The site on this target, an HTH arsR-type domain-containing protein from the Patescibacteria group, poses a mixed chemical problem. Its helices present aromatic and aliphatic side chains interspersed with charged and polar ones, so a binder has to cover a greasy surface without stranding polar groups away from water. The binder here is a 91-residue minibinder. All structures and outcomes below reflect how a structure prediction model sees the interface, and none comes from a lab measurement.

Target sequence: MITNYRSLERVVKGFANHNRLKILELLKKEPELSVADIAERLKIGYENTSDHIRKLAIAGLVMKRNDGPNVRHKLTFRANSILVFCKKLE

Starting binder: SAMIALLLAAFFGYEAAMERATPEQRERLEREFDDFFRISRREAPEEERGSPDEERRLYYDPSSGEFLPMSERQYRARQRFLRILREVRSQ

Structure prediction before any mutation:
């Protein structure tokens, strides 16, 4: 069990962005989207979307599925807990 | 911020404890966590009535190695929450 606050700070930095939170909510509602799918749904640029997804993956909130020609993404269990936490902050 | 990380750590501890807690302990966990969380998210006093006069002190947090500014109410709520977490963990 980790009680390392630097590790938690990295997780917080990973999701503390309004577009990254929108990506998490989108993937909760529509799992297994590609970068292009996410970019289209949120009307943000492909490169920005790809960068946000990379940061979410580093934070352990999104994982890749390499099932064929397009990489798809889904939430980790931790990401579901993070969305509950964020709802409580509202 | 350090406070958001602290609240996140508390939330993860709460979730883990709820998996092991008895029904009686779950009720205590929920109450004590909600009290701590509610007090802590009130950094702006506009949501609070009847406590305009809160002093903040610096409390040492061994986990982070930092002193954290908390009101006495926030500190007491955190201690009650940590107590029930410890009780669940030790059973």
């Amino acid at each position: 069990m980790i009680t390392n606050y630097r590790s938690l700070e990295r997780v917080v930095k990973g999701f503390a962005n309004h577009n990254r939170l929108k990506i998490l909510e989108l993937l909760k509602k529509e799992p297994e989207l590609s970068v292009a799918d996410i970019a289209e749904r949120l009307k943000i640029g492909y490169e920005n979307t790809s960068d946000h997804i990379r940061k979410l993956a580093i934070a352990g909130l999104v994982m890749k599925r390499n099932d064929g020609p397009n990489v798809r993404h889904k939430l980790t269990f931790r990401a579901n807990s993070i969305l509950v936490f964020c709802k409580k902050l509202e | 911020s350090a406070m958001i990380a602290l609240l996140l750590a508390a939330f993860f501890g709460y979730e883990a404890a709820m998996e092991r807690a008895t029904p009686e302990q779950r009720e205590r966990l929920e109450r004590e966590f909600d009290d701590f969380f509610r007090i802590s998210r009130r950094e702006a006093p506009e949501e609070e009535r009847g406590s305009p006069d809160e002093e903040r002190r610096l409390y040492y947090d061994p986990s982070s190695g930092e002193f954290l500014p908390m009101s006495e109410r926030q500190y007491r709520a955190r201690q009650r929450f940590l107590r029930i977490l410890r009780e669940v963990r030790s059973q």

The binder meets the target mainly through helices 1 and 2. Each trial mutates the working design, meaning the best binder so far, and is compared with it. Mutations always refer to the binder. Both chains have an L8 and an R78, so watch the chain for those two.

## Trial 1: L6M

Binder L6, in helix 1, rests against target Y5. Replacing it with methionine leaves the design about level by the score, so leucine stays. M6 makes no consistent contact, binder A9 loses target Y5, and binder R41 picks up target L89. These small changes may offset one another, or simply matter little.

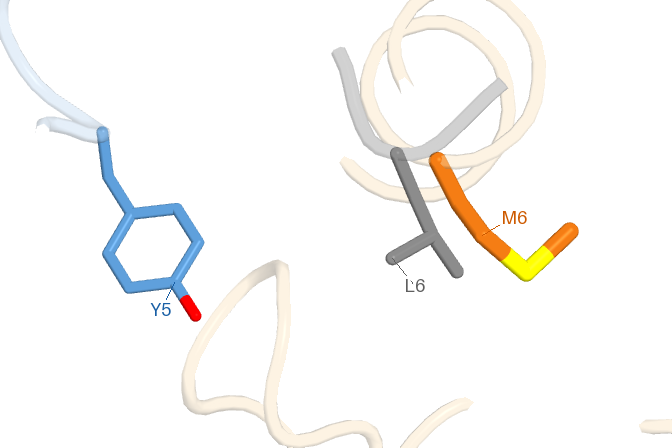
L6M beside target Y5, with the old side chain in gray, the new one in orange and the target in blue. These views use one predicted model apiece and draw its polar contacts as dashes; the description keeps to bonds found in a majority of the models.

## Trial 2: E15T

E15, in binder helix 1, hydrogen-bonds to target S81. Threonine here is predicted to impair binding. The variant has no reliable pose to inspect, but threonine is probably too short to reach the serine hydroxyl as glutamate does.

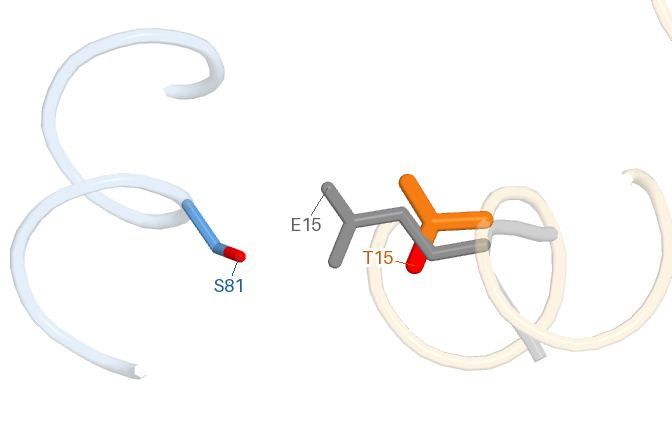
E15T with target S81.

## Trial 3: F12T and F37L

Two binder rings go at once: F12 in helix 1 touches target L8, R78 and I82, while F37 in helix 2 touches target F85, K88 and L89. The double mutant is inferior by the score, and its placement is uncertain. Reduced hydrophobic coverage is a plausible cause, though the cost cannot be divided between the mutations.

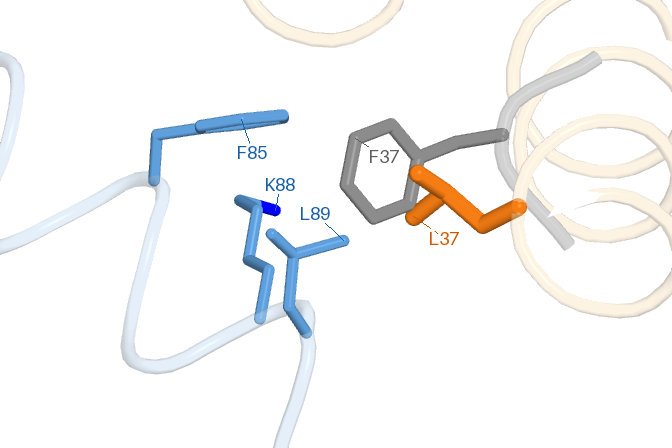
F37L with target F85, K88 and L89.

## Trial 4: P45R

Binder P45 sits in helix 2 without a lasting target contact. The arginine variant is superior by the score and becomes the working design.

R45 has no steady partner either. Binder R41 gains target L89, while binder L8 loses target I82 and binder S63 loses target Y5. These contacts do not explain the gain. Proline lacks the backbone NH needed for helical hydrogen bonding, so removing it may steady this part of helix 2.

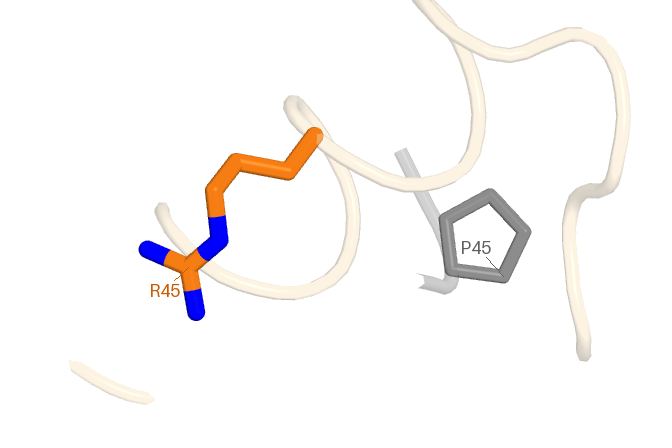
P45R, with the old binder laid onto the new pose and no target residue close enough to draw.

## Trial 5: F11P and F37L

F11, in binder helix 1, lies against target S81, V84, F85 and K88, and binder F37 covers target F85, K88 and L89. Changing them to proline and leucine is predicted to impair binding severely. No dependable pose emerges. The pair removes both rings from a shared patch and may also distort helix 1, but this trial cannot separate those effects.

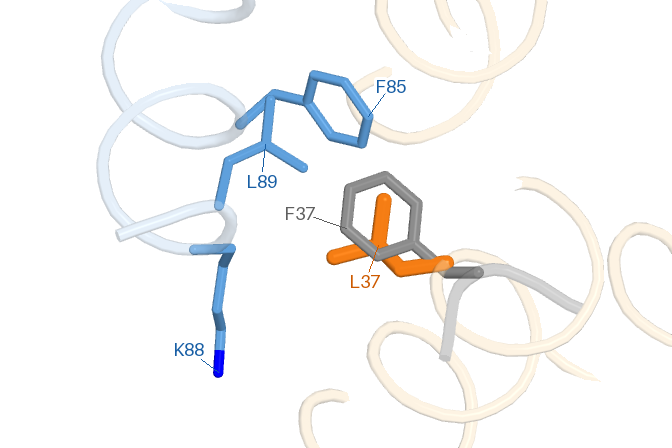
The F37L mutation beside target F85, K88 and L89.

## Trial 6: L7R and R78F

Binder L7, in helix 1, contacts target F85, and in the working design binder R78, in helix 3, hydrogen-bonds to target Y5. With both mutated, the design is far inferior by the score and cannot be placed with confidence. Arginine brings charge to a nonpolar contact, and phenylalanine cannot supply the side-chain hydrogen bond. Either or both could be responsible.

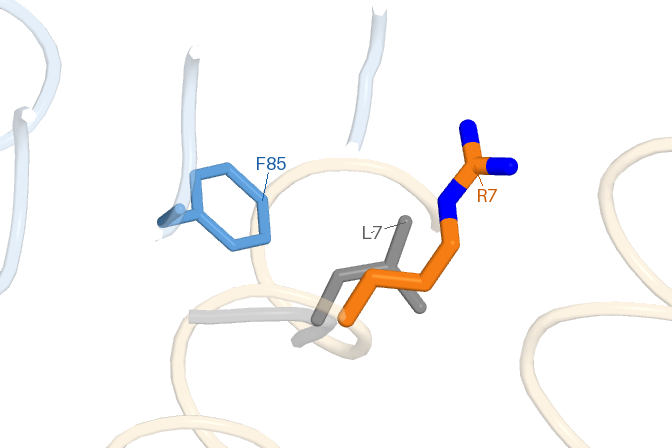
L7R with target F85.

## Trial 7: F11V

Valine replaces binder F11, the ring that spans target S81, V84, F85 and K88. This mutation is predicted to impair binding greatly, and it leaves no trustworthy pose. Here the loss belongs to position 11 alone. Valine is still hydrophobic, but it probably lacks the reach and flat surface to cover this patch, and its beta branch is less comfortable in a helix.

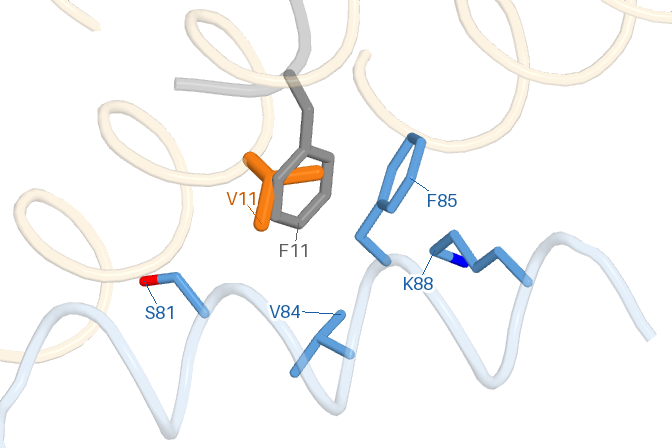
F11V with target S81, V84, F85 and K88.

## Trial 8: L6V

The binder's L6, which touches target Y5, is shortened to valine. Predicted binding is essentially unchanged, and the working design keeps leucine. V6 still reaches the tyrosine. Since leucine, methionine and valine fare alike, this position seems tolerant of different nonpolar shapes.

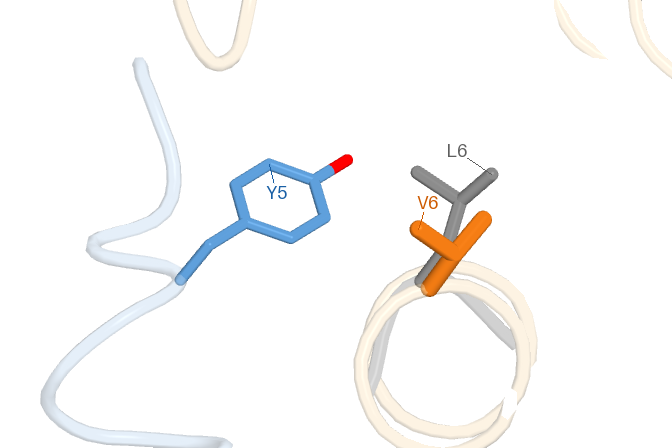
L6V with target Y5.

## Trial 9: A5V

A5, in binder helix 1, only grazes target Y5, L8, E9 and V12. Valine is predicted to improve binding and joins P45R in the working design.

V5 packs against all of those residues, suggesting that its extra methyl groups fill space alanine leaves open. Nearby contacts shift too. Binder I4 gains target L89, binder L8 trades target L8 and F15 for I82, and binder F12 loses target I2.

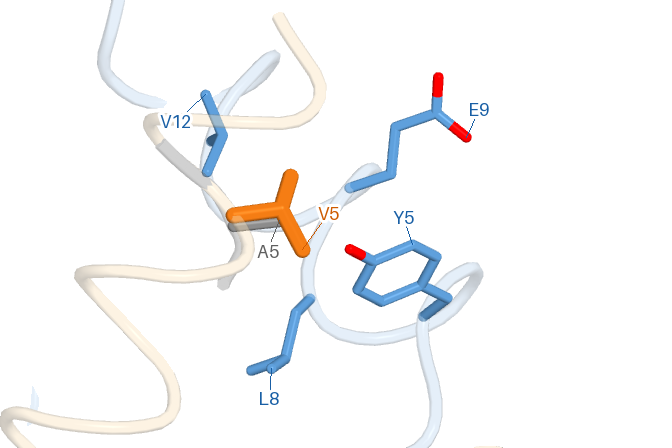
A5V with target Y5, L8, E9 and V12.

## Trial 10: E15A

Alanine takes the place of binder E15, the hydrogen-bond partner of target S81. By the score, the result is far inferior. A15 has no stable contact, and binder I4 and F12 lose target L89 and I82, respectively. A new hydrogen bond from binder R41 to the target L89 backbone does not compensate. Together with E15T, this suggests that the position needs a polar group with enough reach.

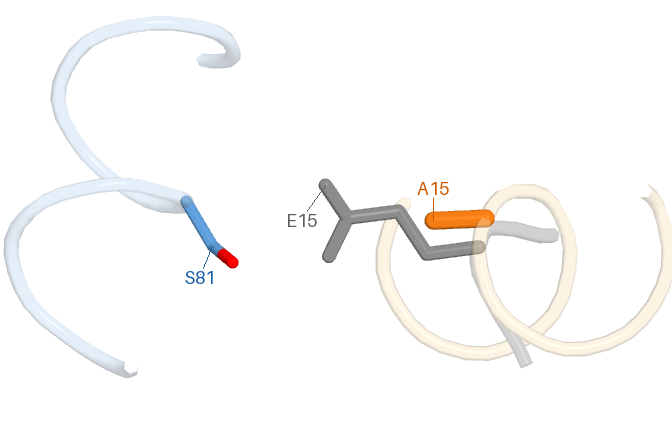
E15A with target S81.

## Trial 11: L8V

Binder L8, in helix 1, sits against target I82 and F85. Trimming it to valine is predicted to impair binding. V8 keeps target F85 and touches target L8 and V12, but misses I82, while binder I4 loses target F85 and L89. The shorter side chain may seat the helix less well despite finding new neighbours.

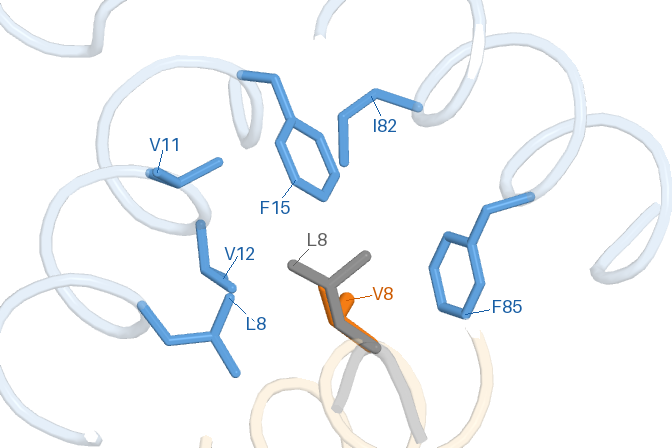
Binder L8V with target L8, V11, V12, F15, I82 and F85.

## Trial 12: L68Y

L68, in binder strand 2, just brushes target Y5. Tyrosine is neither superior nor inferior by the score and is not carried forward. Y68 remains a glancing contact, and binder I4 loses target L89. The position is probably too peripheral for a ring to add much.

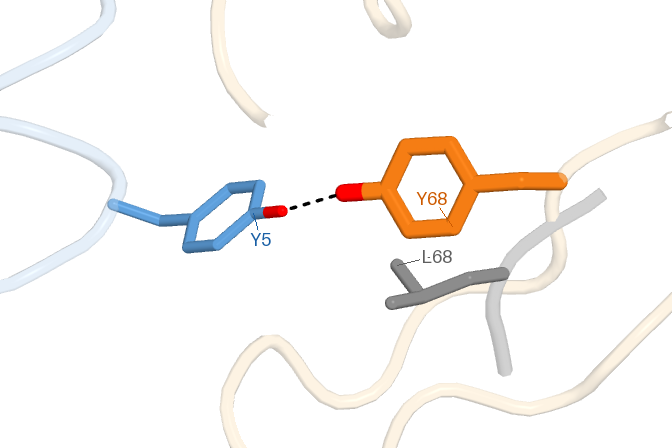
L68Y with target Y5.

## Trial 13: I4L and V5L

Two neighbours in binder helix 1 become leucine. I4 contacts target V12, F85 and L89, and V5 contacts target Y5, L8, E9 and V12. The combination is inferior by the score.

L4 retains only target F85, and L5 loses target Y5, although binder L8 gains target L8. Both positions stay hydrophobic, so shape is the likelier problem: leucine branches farther from the backbone than isoleucine or valine. Neither mutation is tested alone.

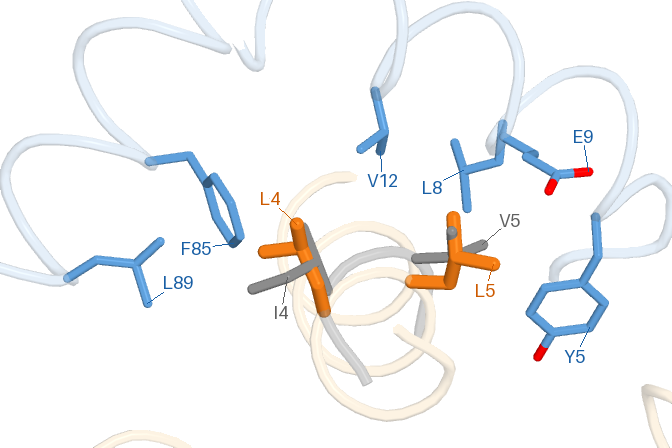
V5L and I4L with target Y5, L8, E9, V12, F85 and L89.

## Trial 14: L8P

Proline replaces binder L8, which faces target I82 and F85 from within helix 1. The change is predicted to impair binding sharply, and the bound arrangement becomes uncertain. Proline likely sacrifices leucine's reach and disrupts the helix as well, which would explain why it costs more than valine.

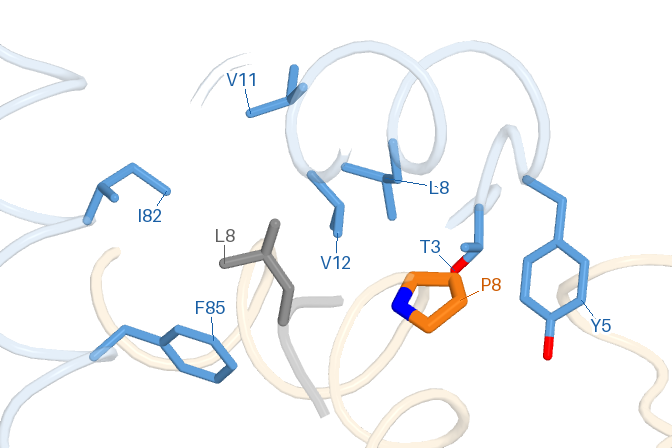
Binder L8P laid onto the earlier design's pose, with target T3, Y5, L8, V11, V12, I82 and F85.

## Trial 15: R41M

R41, in binder helix 2, leans on target L89 and hydrogen-bonds to the backbone of target E90. The methionine variant is inferior by the score. M41 preserves the packing but has no side-chain donor for the hydrogen bond, which points to arginine's guanidinium group as a useful part of this contact.

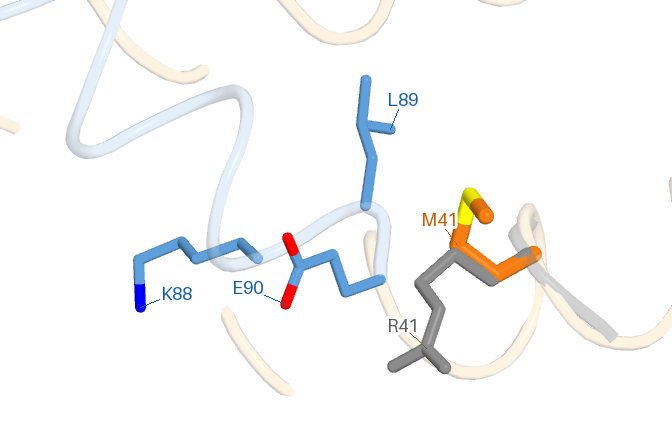
R41M with target K88, L89 and E90.

## Trial 16: F12Y

This mutation adds a hydroxyl to binder F12, whose ring meets target L8, R78 and I82. It is predicted to impair binding strongly. Y12 keeps only target L8, while binder I4 loses target L89 and binder A9 gains target Y5. The hydroxyl may find neither room nor a hydrogen-bond partner, pushing the ring out of position.

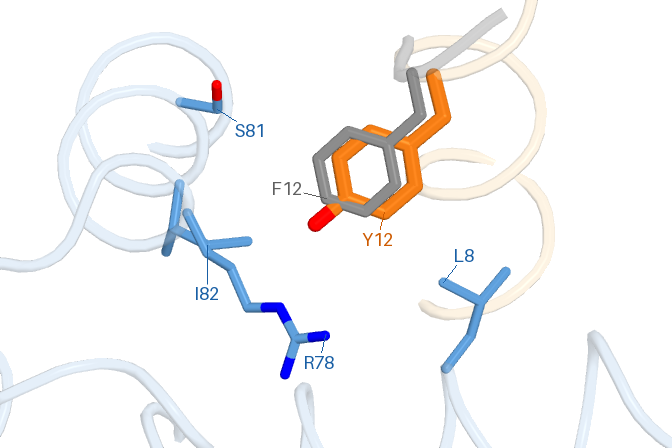
F12Y with target L8, R78, S81 and I82.

## Trial 17: F37Q

Glutamine replaces binder F37 over target F85, K88 and L89. The design comes out far inferior by the score. Q37 merely skims target K88, and binder I4 loses target L89. Binder R41 moves its hydrogen bond from the backbone of target E90 to that of L89, while binder L8 and F12 gain target L8 and I2, respectively. A flexible polar amide seems a poor substitute for a ring on this largely nonpolar patch.

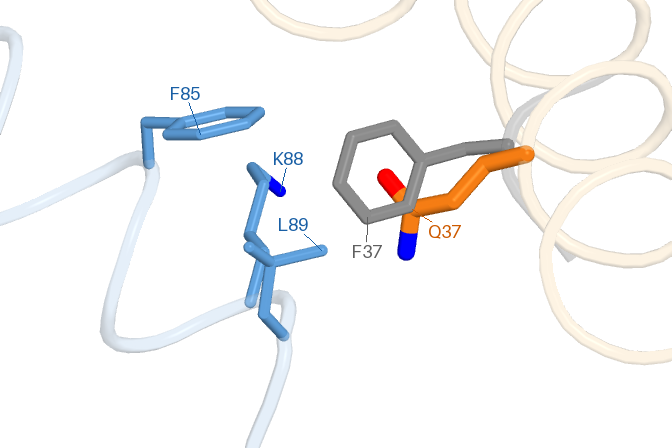
F37Q with target F85, K88 and L89.

## Trial 18: G13L and S63E

Binder G13, in helix 1, has no regular target contact, and binder S63, in a loop, lightly touches target M1, I2 and T3. Together the mutations are predicted to improve binding, and both enter the working design.

L13 makes no steady contact, and E63 only brushes target I2 and Y5. Elsewhere, binder A9 gains target Y5 and binder R45 hydrogen-bonds to the target L89 backbone. Leucine may stiffen the helix relative to glycine, or glutamate may help electrostatically, but neither mutation can take individual credit.

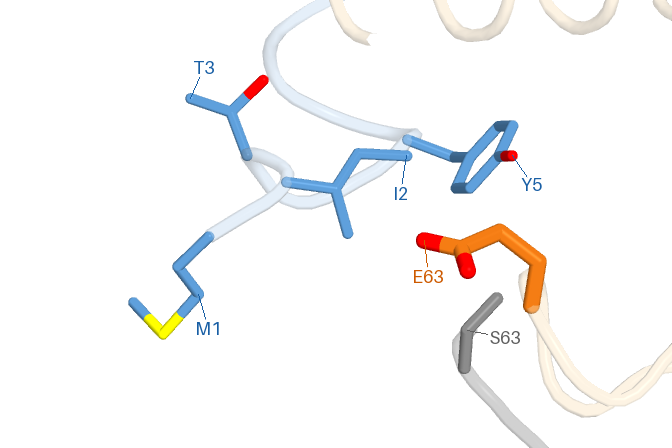
S63E with target M1, I2, T3 and Y5.

## Trial 19: L7K and F11V

Binder L7 and F11 share target F85, and F11 also contacts target S81, V84 and K88. Lysine and valine in their places make the design far inferior by the score, with no credible pose. F11V is already very costly alone in trial 7, so it could account for this result. A charge at position 7 may add to the damage, but that is not isolated.

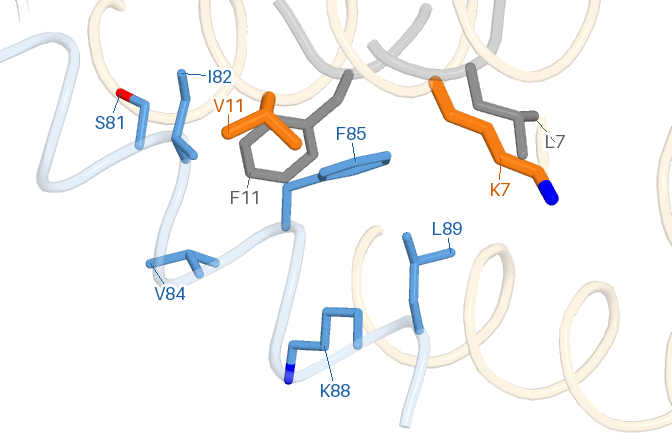
F11V and L7K with target S81, I82, V84, F85, K88 and L89.

## The final design

The best variant is the working design from trial 18, carrying A5V, G13L, P45R and S63E. It is far superior to the start by the score, and its interface is predicted with confidence.

Final binder: SAMIVLLLAAFFLYEAAMERATPEQRERLEREFDDFFRISRREAREEERGSPDEERRLYYDPESGEFLPMSERQYRARQRFLRILREVRSQ

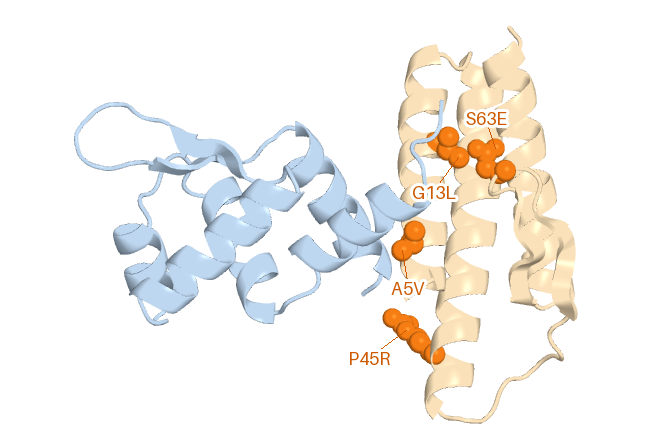
The whole final complex, with the target in pale blue, the binder in pale orange and side chains that differ from the start as orange spheres.

## What this target wants

The predictions favor a closely fitted hydrophobic face built around target F85. On the binder, that means phenylalanine at 11, 12 and 37, leucine at 8, and valine at 5 to fill the space by target Y5, L8, E9 and V12. Binder I4 and L7 also belong to this face, though they are only mutated in pairs.

Around it, the predictions favor long polar side chains: glutamate at binder position 15 for target S81, and arginine at 41 for the backbone at the target's C-terminal end, which binder R45 also reaches in the final design. Helix-friendly residues at binder positions 13 and 45 may help indirectly, although the evidence for 13 is tied to S63E. Positions 6 and 68 tolerate the substitutions tried.

The changes to avoid, by these predictions, are proline in the binder's contacting helices, shorter side chains at 8, 11 or 15, polar groups at 12 or 37, and loss of the hydrogen-bond donor at 41.